Mutating a minibinder against a hemerythrin-like protein

The surface covered by the binder consisted of several helices and adjoining loops of a hemerythrin-like domain-containing protein from Actinomycetes. Leucines, alanines and aromatic side chains made up much of it, interspersed with arginines and acidic residues.

The target sequence was: MPVADRVRHGGARAGDTAITTPTPDTARARALADELREVHRRLRAALDLALDADPDDLDADPARDPLLYCWGFCAALEGHHRSEDDRLFPLLLRAHPDLAPVVGQLRQDHRMIDHLLGSLREAIRSGADADERARHLEGVAAIMESHFRFEERRVLPLLDALDPGDVPEPHELYGPLA

The starting binder, with 72 residues in three helices, was: MWRELRRRWEEAGMTFEEFFQEFQPEFARVFLEVLEVRRRNGGTSEEEERRIWEEALGRIHAALERYAERNR

Predicted structure:
Amino acid sequence: MPVADRVRHGGARAGDTAITTPTPDTARARALADELREVHRRLRAALDLALDADPDDLDADPARDPLLYCWGFCAALEGHHRSEDDRLFPLLLRAHPDLAPVVGQLRQDHRMIDHLLGSLREAIRSGADADERARHLEGVAAIMESHFRFEERRVLPLLDALDPGDVPEPHELYGPLA
Amino acid sequence: MWRELRRRWEEAGMTFEEFFQEFQPEFARVFLEVLEVRRRNGGTSEEEERRIWEEALGRIHAALERYAERNR
């Protein structure tokens, strides 16, 4: 997803240029921060789609198929965390070695979430009903929300320190919903 | 729909991981399109969201045929 697909909310702040003029690196860091917030918003919305799906007929209307939404949500969230673990966090640690404890906590959160997603996938494979799927999704939701808030609080302010020559495309940093 | 999709990826010889790796872009596209529909309309639009999924599932079924041919 290029920056243009973000509804150009960065451009909506053009009225601030007279007070400060961002350098190219500052503008890029703000775009990376905006993209992480947007990916988190999309993941919350993807979870809501999985929770809202009709429980009564698994071959029904594809727009309401709970298994497609559950599988899609698992794939999107795991892809997001894998991209962060493999690409974003090493870049952050290069720029800020003192972040190692924070990154350690973030990776531990990812492992916990991956475990919960594994439990959800196994429940689906074994024929879990809507109540059981909802219990799994609600467990993921609570941990995911705490994790996103912590990550945004500790990571977003530091994205401007990333070396612009080393920053890959957003989907490589943030996964498939970027 | 889901039972038919699982039957087909299993017949194609895919593991679950292979299926999700192959189709992550389609799921991402669907979620992005559904989110844009909801943003634009200020709420759900069952008709538009159904069409988005139907088109995506058609592409997934076609891609499963190509995957099965490559791995026979």

All structures and outcomes described here were computed predictions, and none was tested by experiment. Each trial mutated the best design up to that point, called the template, and was judged against it. Mutated residues always belonged to the binder.

The first trial combined Trp2Phe and Glu17Arg. Trp2, in the first helix, lay against target Leu67, Leu68 and Trp71, with its backbone hydrogen-bonded to Asp65, whereas Glu17, in the second, had no steady partner. The ranking hardly moved, and the template stayed. Phe2 exchanged target Trp71 for Ile124, and Arg17 came near target Arg121, where repulsion may have offset any benefit.

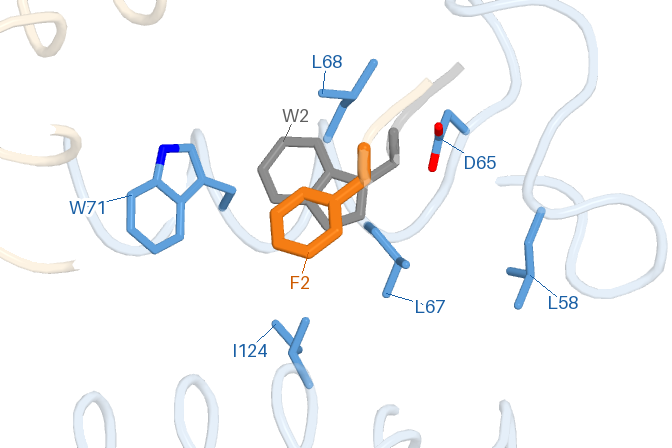
Trp2Phe beside target Leu67, Leu68, Trp71 and Ile124, with the old side chain gray, the new one orange and target residues blue. The close-ups each come from a single predicted structure, whose polar contacts are dashed; a bond that most other predictions lack is treated as absent in the text.

Glu17Asp and Phe20Trp followed, both in the second helix. Of the two original residues, only Phe20 touched the target steadily, at Trp71 and Ala75. This design ranked higher and became the template. Trp20 kept those partners, reached target Cys74 and Arg121, and hydrogen-bonded to Glu78, while Asp17 remained unengaged. The broader indole and its NH donor were the likely cause, although neither mutation was tested alone.

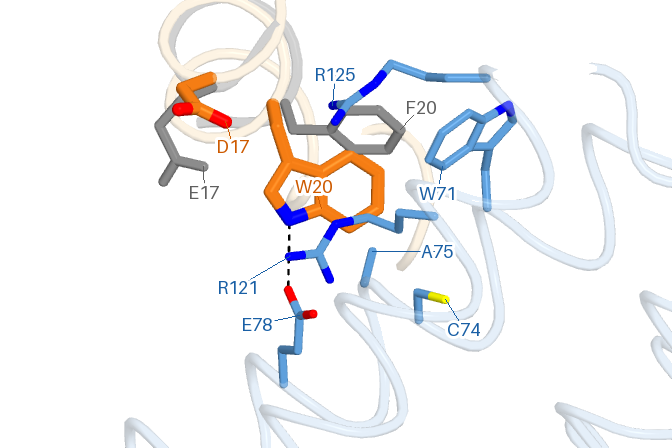
Phe20Trp and Glu17Asp, with the old binder laid onto the new pose, near target Trp71, Cys74, Glu78 and Arg121.

Phe27Val and Arg38Leu altered two second-helix residues that rested on target Trp71 and Leu49, respectively. The pair came out behind in the prediction and was dropped. The binder could not be placed reliably, leaving no new contacts to interpret. The shorter side chains may have failed to span the gap to the target.

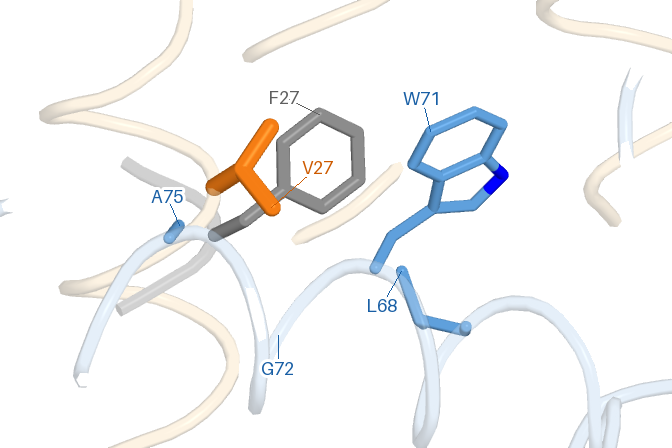
Phe27Val with target Leu68, Trp71, Gly72 and Ala75.

The next trial joined Met1Tyr to Arg51Trp. The terminal Met1 only grazed target Asp65 and Leu68, and Arg51, in the third helix, had no lasting contact. The design ranked about level with the template and was not adopted. Tyr1 spread over target Ala60, Asp61, Pro62 and Leu68, while Trp51 found no partner. Extra contact at a presumably mobile chain end seemed to count for little.

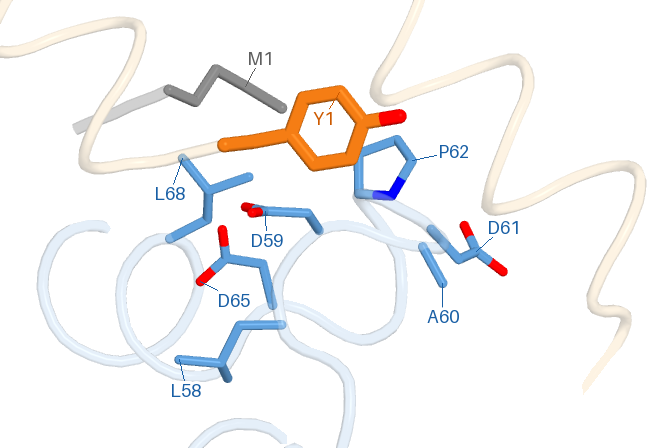
Met1Tyr near target Ala60, Asp61, Pro62 and Leu68.

Arg50His and Arg51Met changed neighbours in the third helix, of which only Arg50 brushed the target, along the loop at Asp61, Pro62 and Ala63. The prediction was essentially unchanged, and the template remained. His50 hydrogen-bonded to target Asp61 and leaned on Ala63, while Met51 stayed out of contact. One polar partner for this loop had apparently substituted for another.

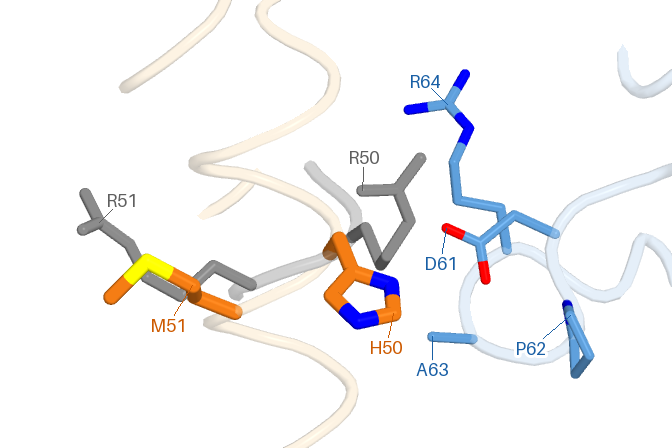
Arg50His and Arg51Met beside the target loop from Asp61 to Arg64.

Leu35Phe was tried alone, at a second-helix position lying against target Arg42, Ala45, Ala46 and Leu49. It was expected neither to help nor to hurt, and leucine was retained. The ring met the same residues, suggesting that this patch accepted a larger hydrophobic group without rewarding it.

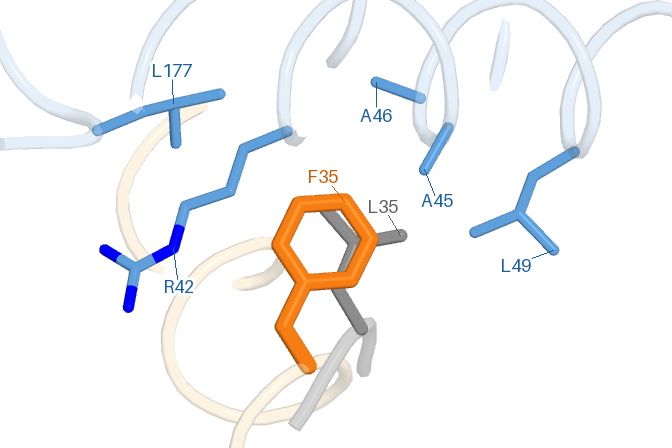
Leu35Phe with target Arg42, Ala45, Ala46 and Leu49.

Asp17Ser and Arg50Glu revisited the unengaged Asp17 and the arginine that skimmed target Asp61, Pro62 and Ala63. Together they were predicted to weaken binding and were discarded. No dependable arrangement of the complex emerged. Repulsion between Glu50 and target Asp61 was a plausible cause, though an effect of Ser17 could not be excluded.

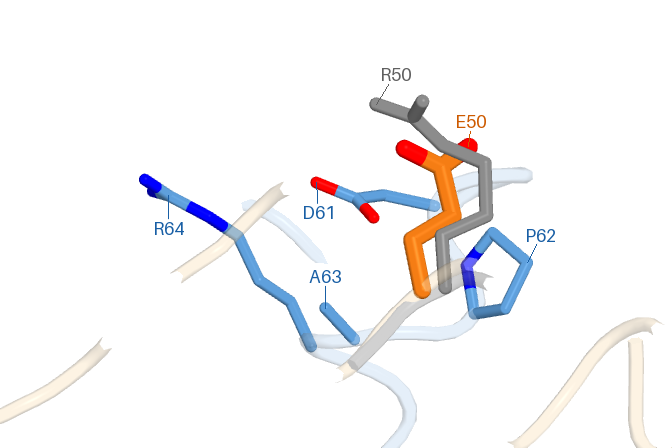
Arg50Glu near target Asp61, Pro62, Ala63 and Arg64.

Trp2Phe then returned alongside Phe16Gln. In this template, Trp2 touched target Leu67 and Trp71, and Phe16, in the second helix, touched target Trp71, Arg121 and Arg125. The design ranked far higher and became the template. Phe2 settled among target Leu67, Leu68, Trp71 and Ile124, with a backbone hydrogen bond to Asp65, and Gln16 kept target Trp71 and Arg125. Binder Trp9 and Phe19 also closed onto Trp71, so the smaller side chains may have allowed a snugger fit around it. Since Trp2Phe had brought no gain in its earlier pairing and background, the credit could not be assigned to either mutation.

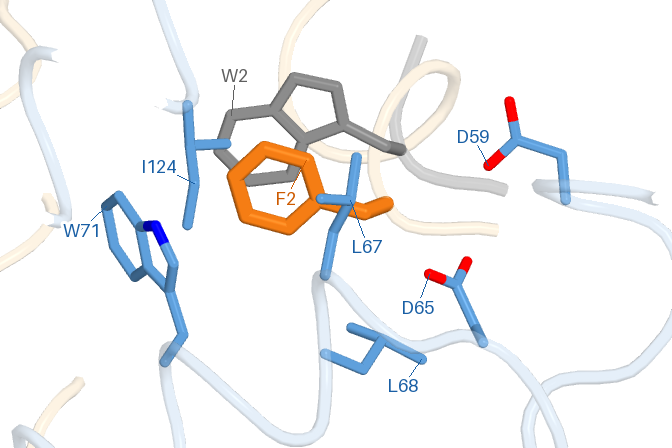
Trp2Phe among target Asp65, Leu67, Leu68, Trp71 and Ile124.

Phe2His and Glu54Gln replaced the ring in that hydrophobic cluster and a third-helix glutamate that scarcely reached target Pro62. The variant fell far behind in the prediction and was rejected. His2 added a hydrogen bond to target Asp65 but lost Ile124, and Gln54 only grazed target Ala63. A polar ring probably suited the nonpolar surroundings poorly, although its effect was not isolated.

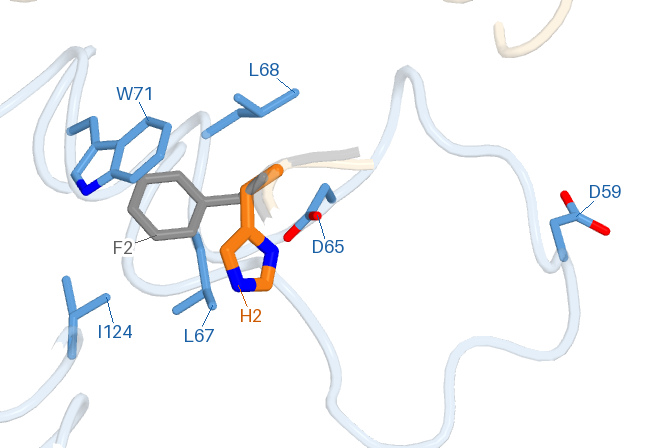
Phe2His with target Asp65, Leu67, Leu68, Trp71 and Ile124.

Trp9Phe reduced a first-helix side chain that leaned on target Trp71. It was predicted to destabilize the complex, so tryptophan stayed. Phe9 had no steady target contact, and binder Trp20 lost its hydrogen bond to target Glu78. The reach of the larger ring appeared to matter here.

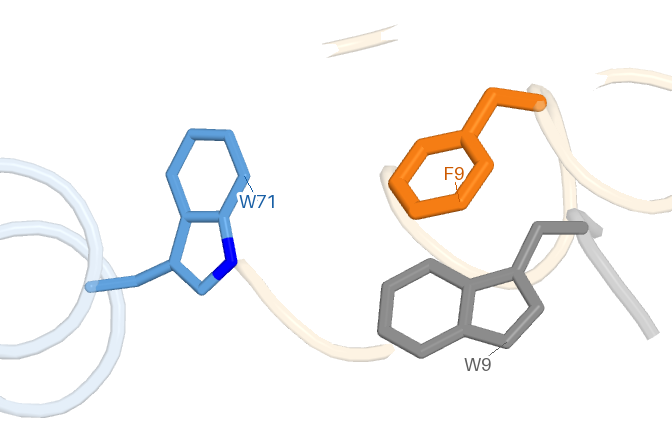
Trp9Phe and target Trp71.

Glu49Asp shortened a third-helix residue in marginal contact with target Ala63 and Tyr69. The mutant came out ahead and was carried forward. Asp49 rested against target Ala63, although binder Leu32 parted from target Arg42. With the charge unchanged, the shorter side chain probably fitted the loop more closely.

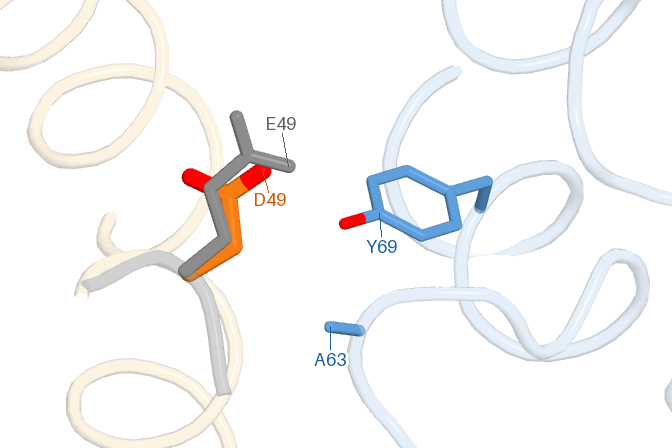
Glu49Asp beside target Ala63 and Tyr69.

Ser45Asp lay in the loop just before the third helix, where the serine had no steady target partner. This mutation was expected to help and entered the template. Asp45 likewise made no steady contact, but binder Val34 gained one with target Leu49. The effect was presumably indirect, perhaps because a negative charge is favourable at the amino-terminal end of a helix.

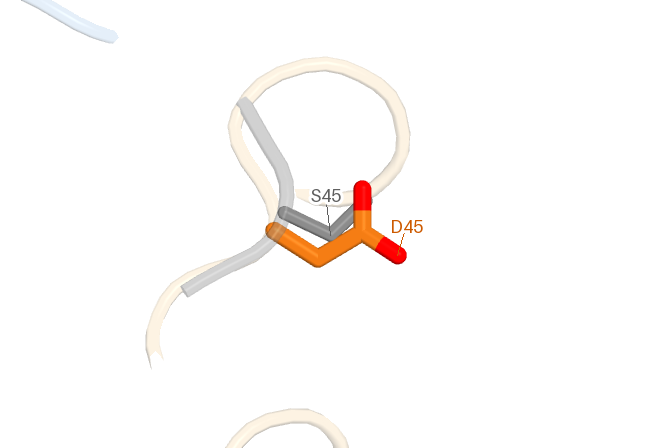
Ser45Asp, with no target residue close enough to be drawn.

Trp20Phe and Phe27Tyr exchanged aromatic residues in the second helix. Trp20 covered target Trp71, Cys74, Ala75, Glu78 and Arg121, and Phe27 met target Leu68, Trp71 and Gly72. The result ranked far lower and was set aside. Phe20 retained only Trp71 and Ala75, while Tyr27 left Leu68 and Gly72 for target Ala75, Ala76 and Pro176, hydrogen-bonding to the Ala75 backbone. Binder Trp9 and Gln16 both lost Trp71. Either mutation could have loosened the packing around that central tryptophan.

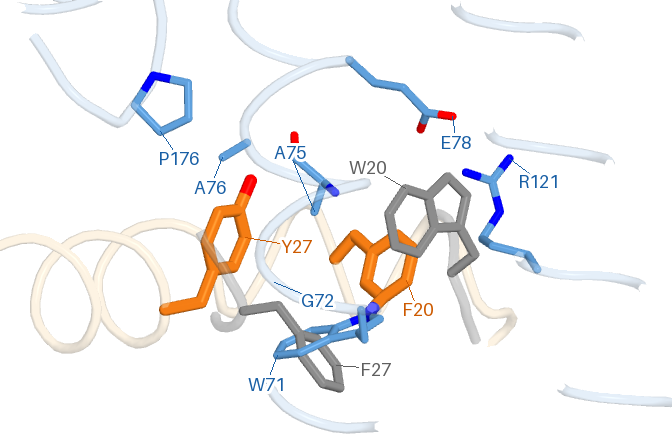
Phe27Tyr and Trp20Phe among target Trp71, Gly72, Ala75, Glu78 and Pro176.

Arg6Tyr altered a first-helix residue that lightly touched target Ile124 and Arg125. It was predicted to weaken binding greatly and was not kept. Tyr6 lay against target Arg125, with no other contacts gained or lost elsewhere, so the interface did not explain the size of the effect.

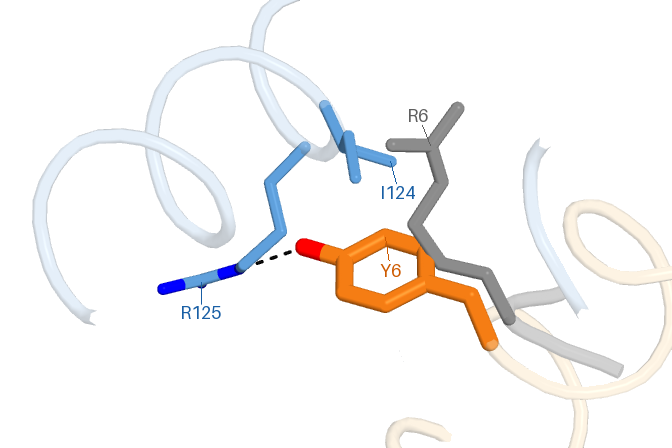
Arg6Tyr near target Ile124 and Arg125.

Val30Ala trimmed a second-helix residue without a steady target contact. The mutant ranked lower, leaving the template in place. Ala30 was equally unengaged, but binder Phe27 lost target Gly72, and binder Val34 and Leu35 lost target Leu49. New contacts, including a salt bridge from binder Glu36 to target Arg42, evidently did not compensate. Valine may have supported the binder's own packing and so positioned its neighbours.

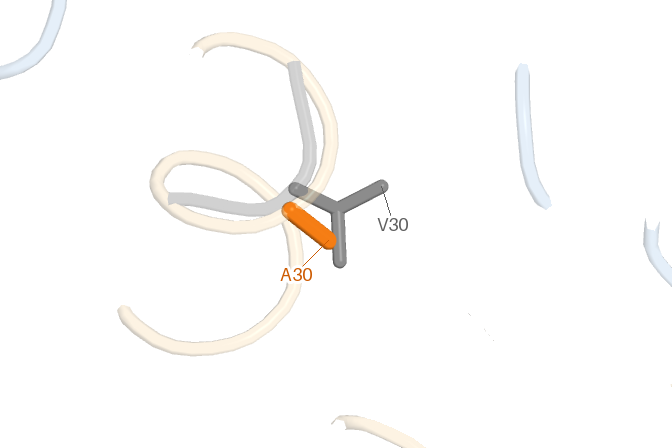
Val30Ala, with no target residue near enough to be shown.

Leu5Ile and Arg50Asn changed a first-helix leucine that grazed target Leu68 and the arginine that by now formed a salt bridge with target Asp61. The pair was predicted to destabilize the complex severely and was dropped. Ile5 still only grazed Leu68, while Asn50 left Asp61 and hydrogen-bonded to the backbone of target Ala63. The lost salt bridge may have contributed, but histidine had been tolerated here earlier, so the branched isoleucine, less favourable in a helix, was also a possible cause.

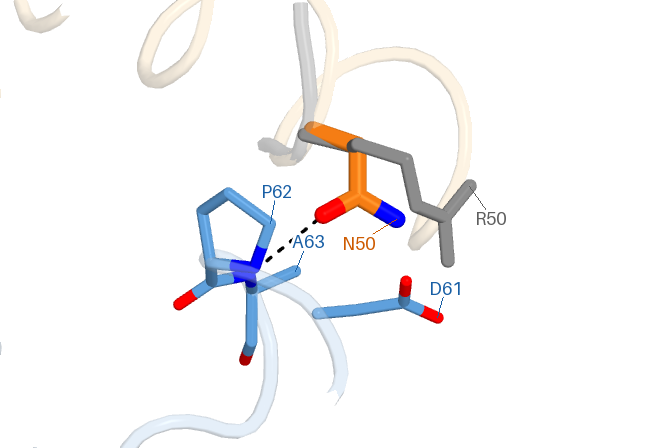
Arg50Asn beside target Asp61, Pro62 and Ala63.

The best design overall carried Trp2Phe, Phe16Gln, Glu17Asp, Phe20Trp, Ser45Asp and Glu49Asp. It ranked far higher than the starting binder, and its interface was predicted with confidence.

Its sequence was: MFRELRRRWEEAGMTQDEFWQEFQPEFARVFLEVLEVRRRNGGTDEEEDRRIWEEALGRIHAALERYAERNR

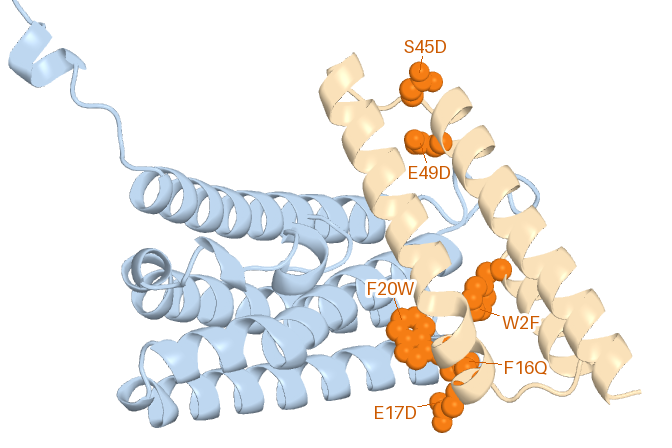
The whole final complex, with the target pale blue, the binder pale orange and side chains that differ from the start as orange spheres.

The predictions favoured a binder that enclosed target Trp71 and the nearby leucines with well-matched rings: phenylalanine at binder positions 2, 19 and 27 and tryptophan at 9 and 20, accompanied by glutamine at 16. Binder Phe31 and Trp53, never varied, extended the interface around target Tyr69, and position 35 accepted either leucine or phenylalanine. Along the target loop from Asp61 to Arg64, the preference was for aspartate at binder position 49, with arginine or histidine acceptable at 50. Away from direct contact, binder Asp45 and Val30 were favoured.

The predictions argued against a smaller ring at 9, tyrosine at 6 and alanine at 30. Evidence from paired mutations also weighed against histidine at 2, phenylalanine at 20, valine or tyrosine at 27, and glutamate or asparagine at 50. Designs that gained a hydrogen bond while giving up hydrophobic packing repeatedly ranked lower.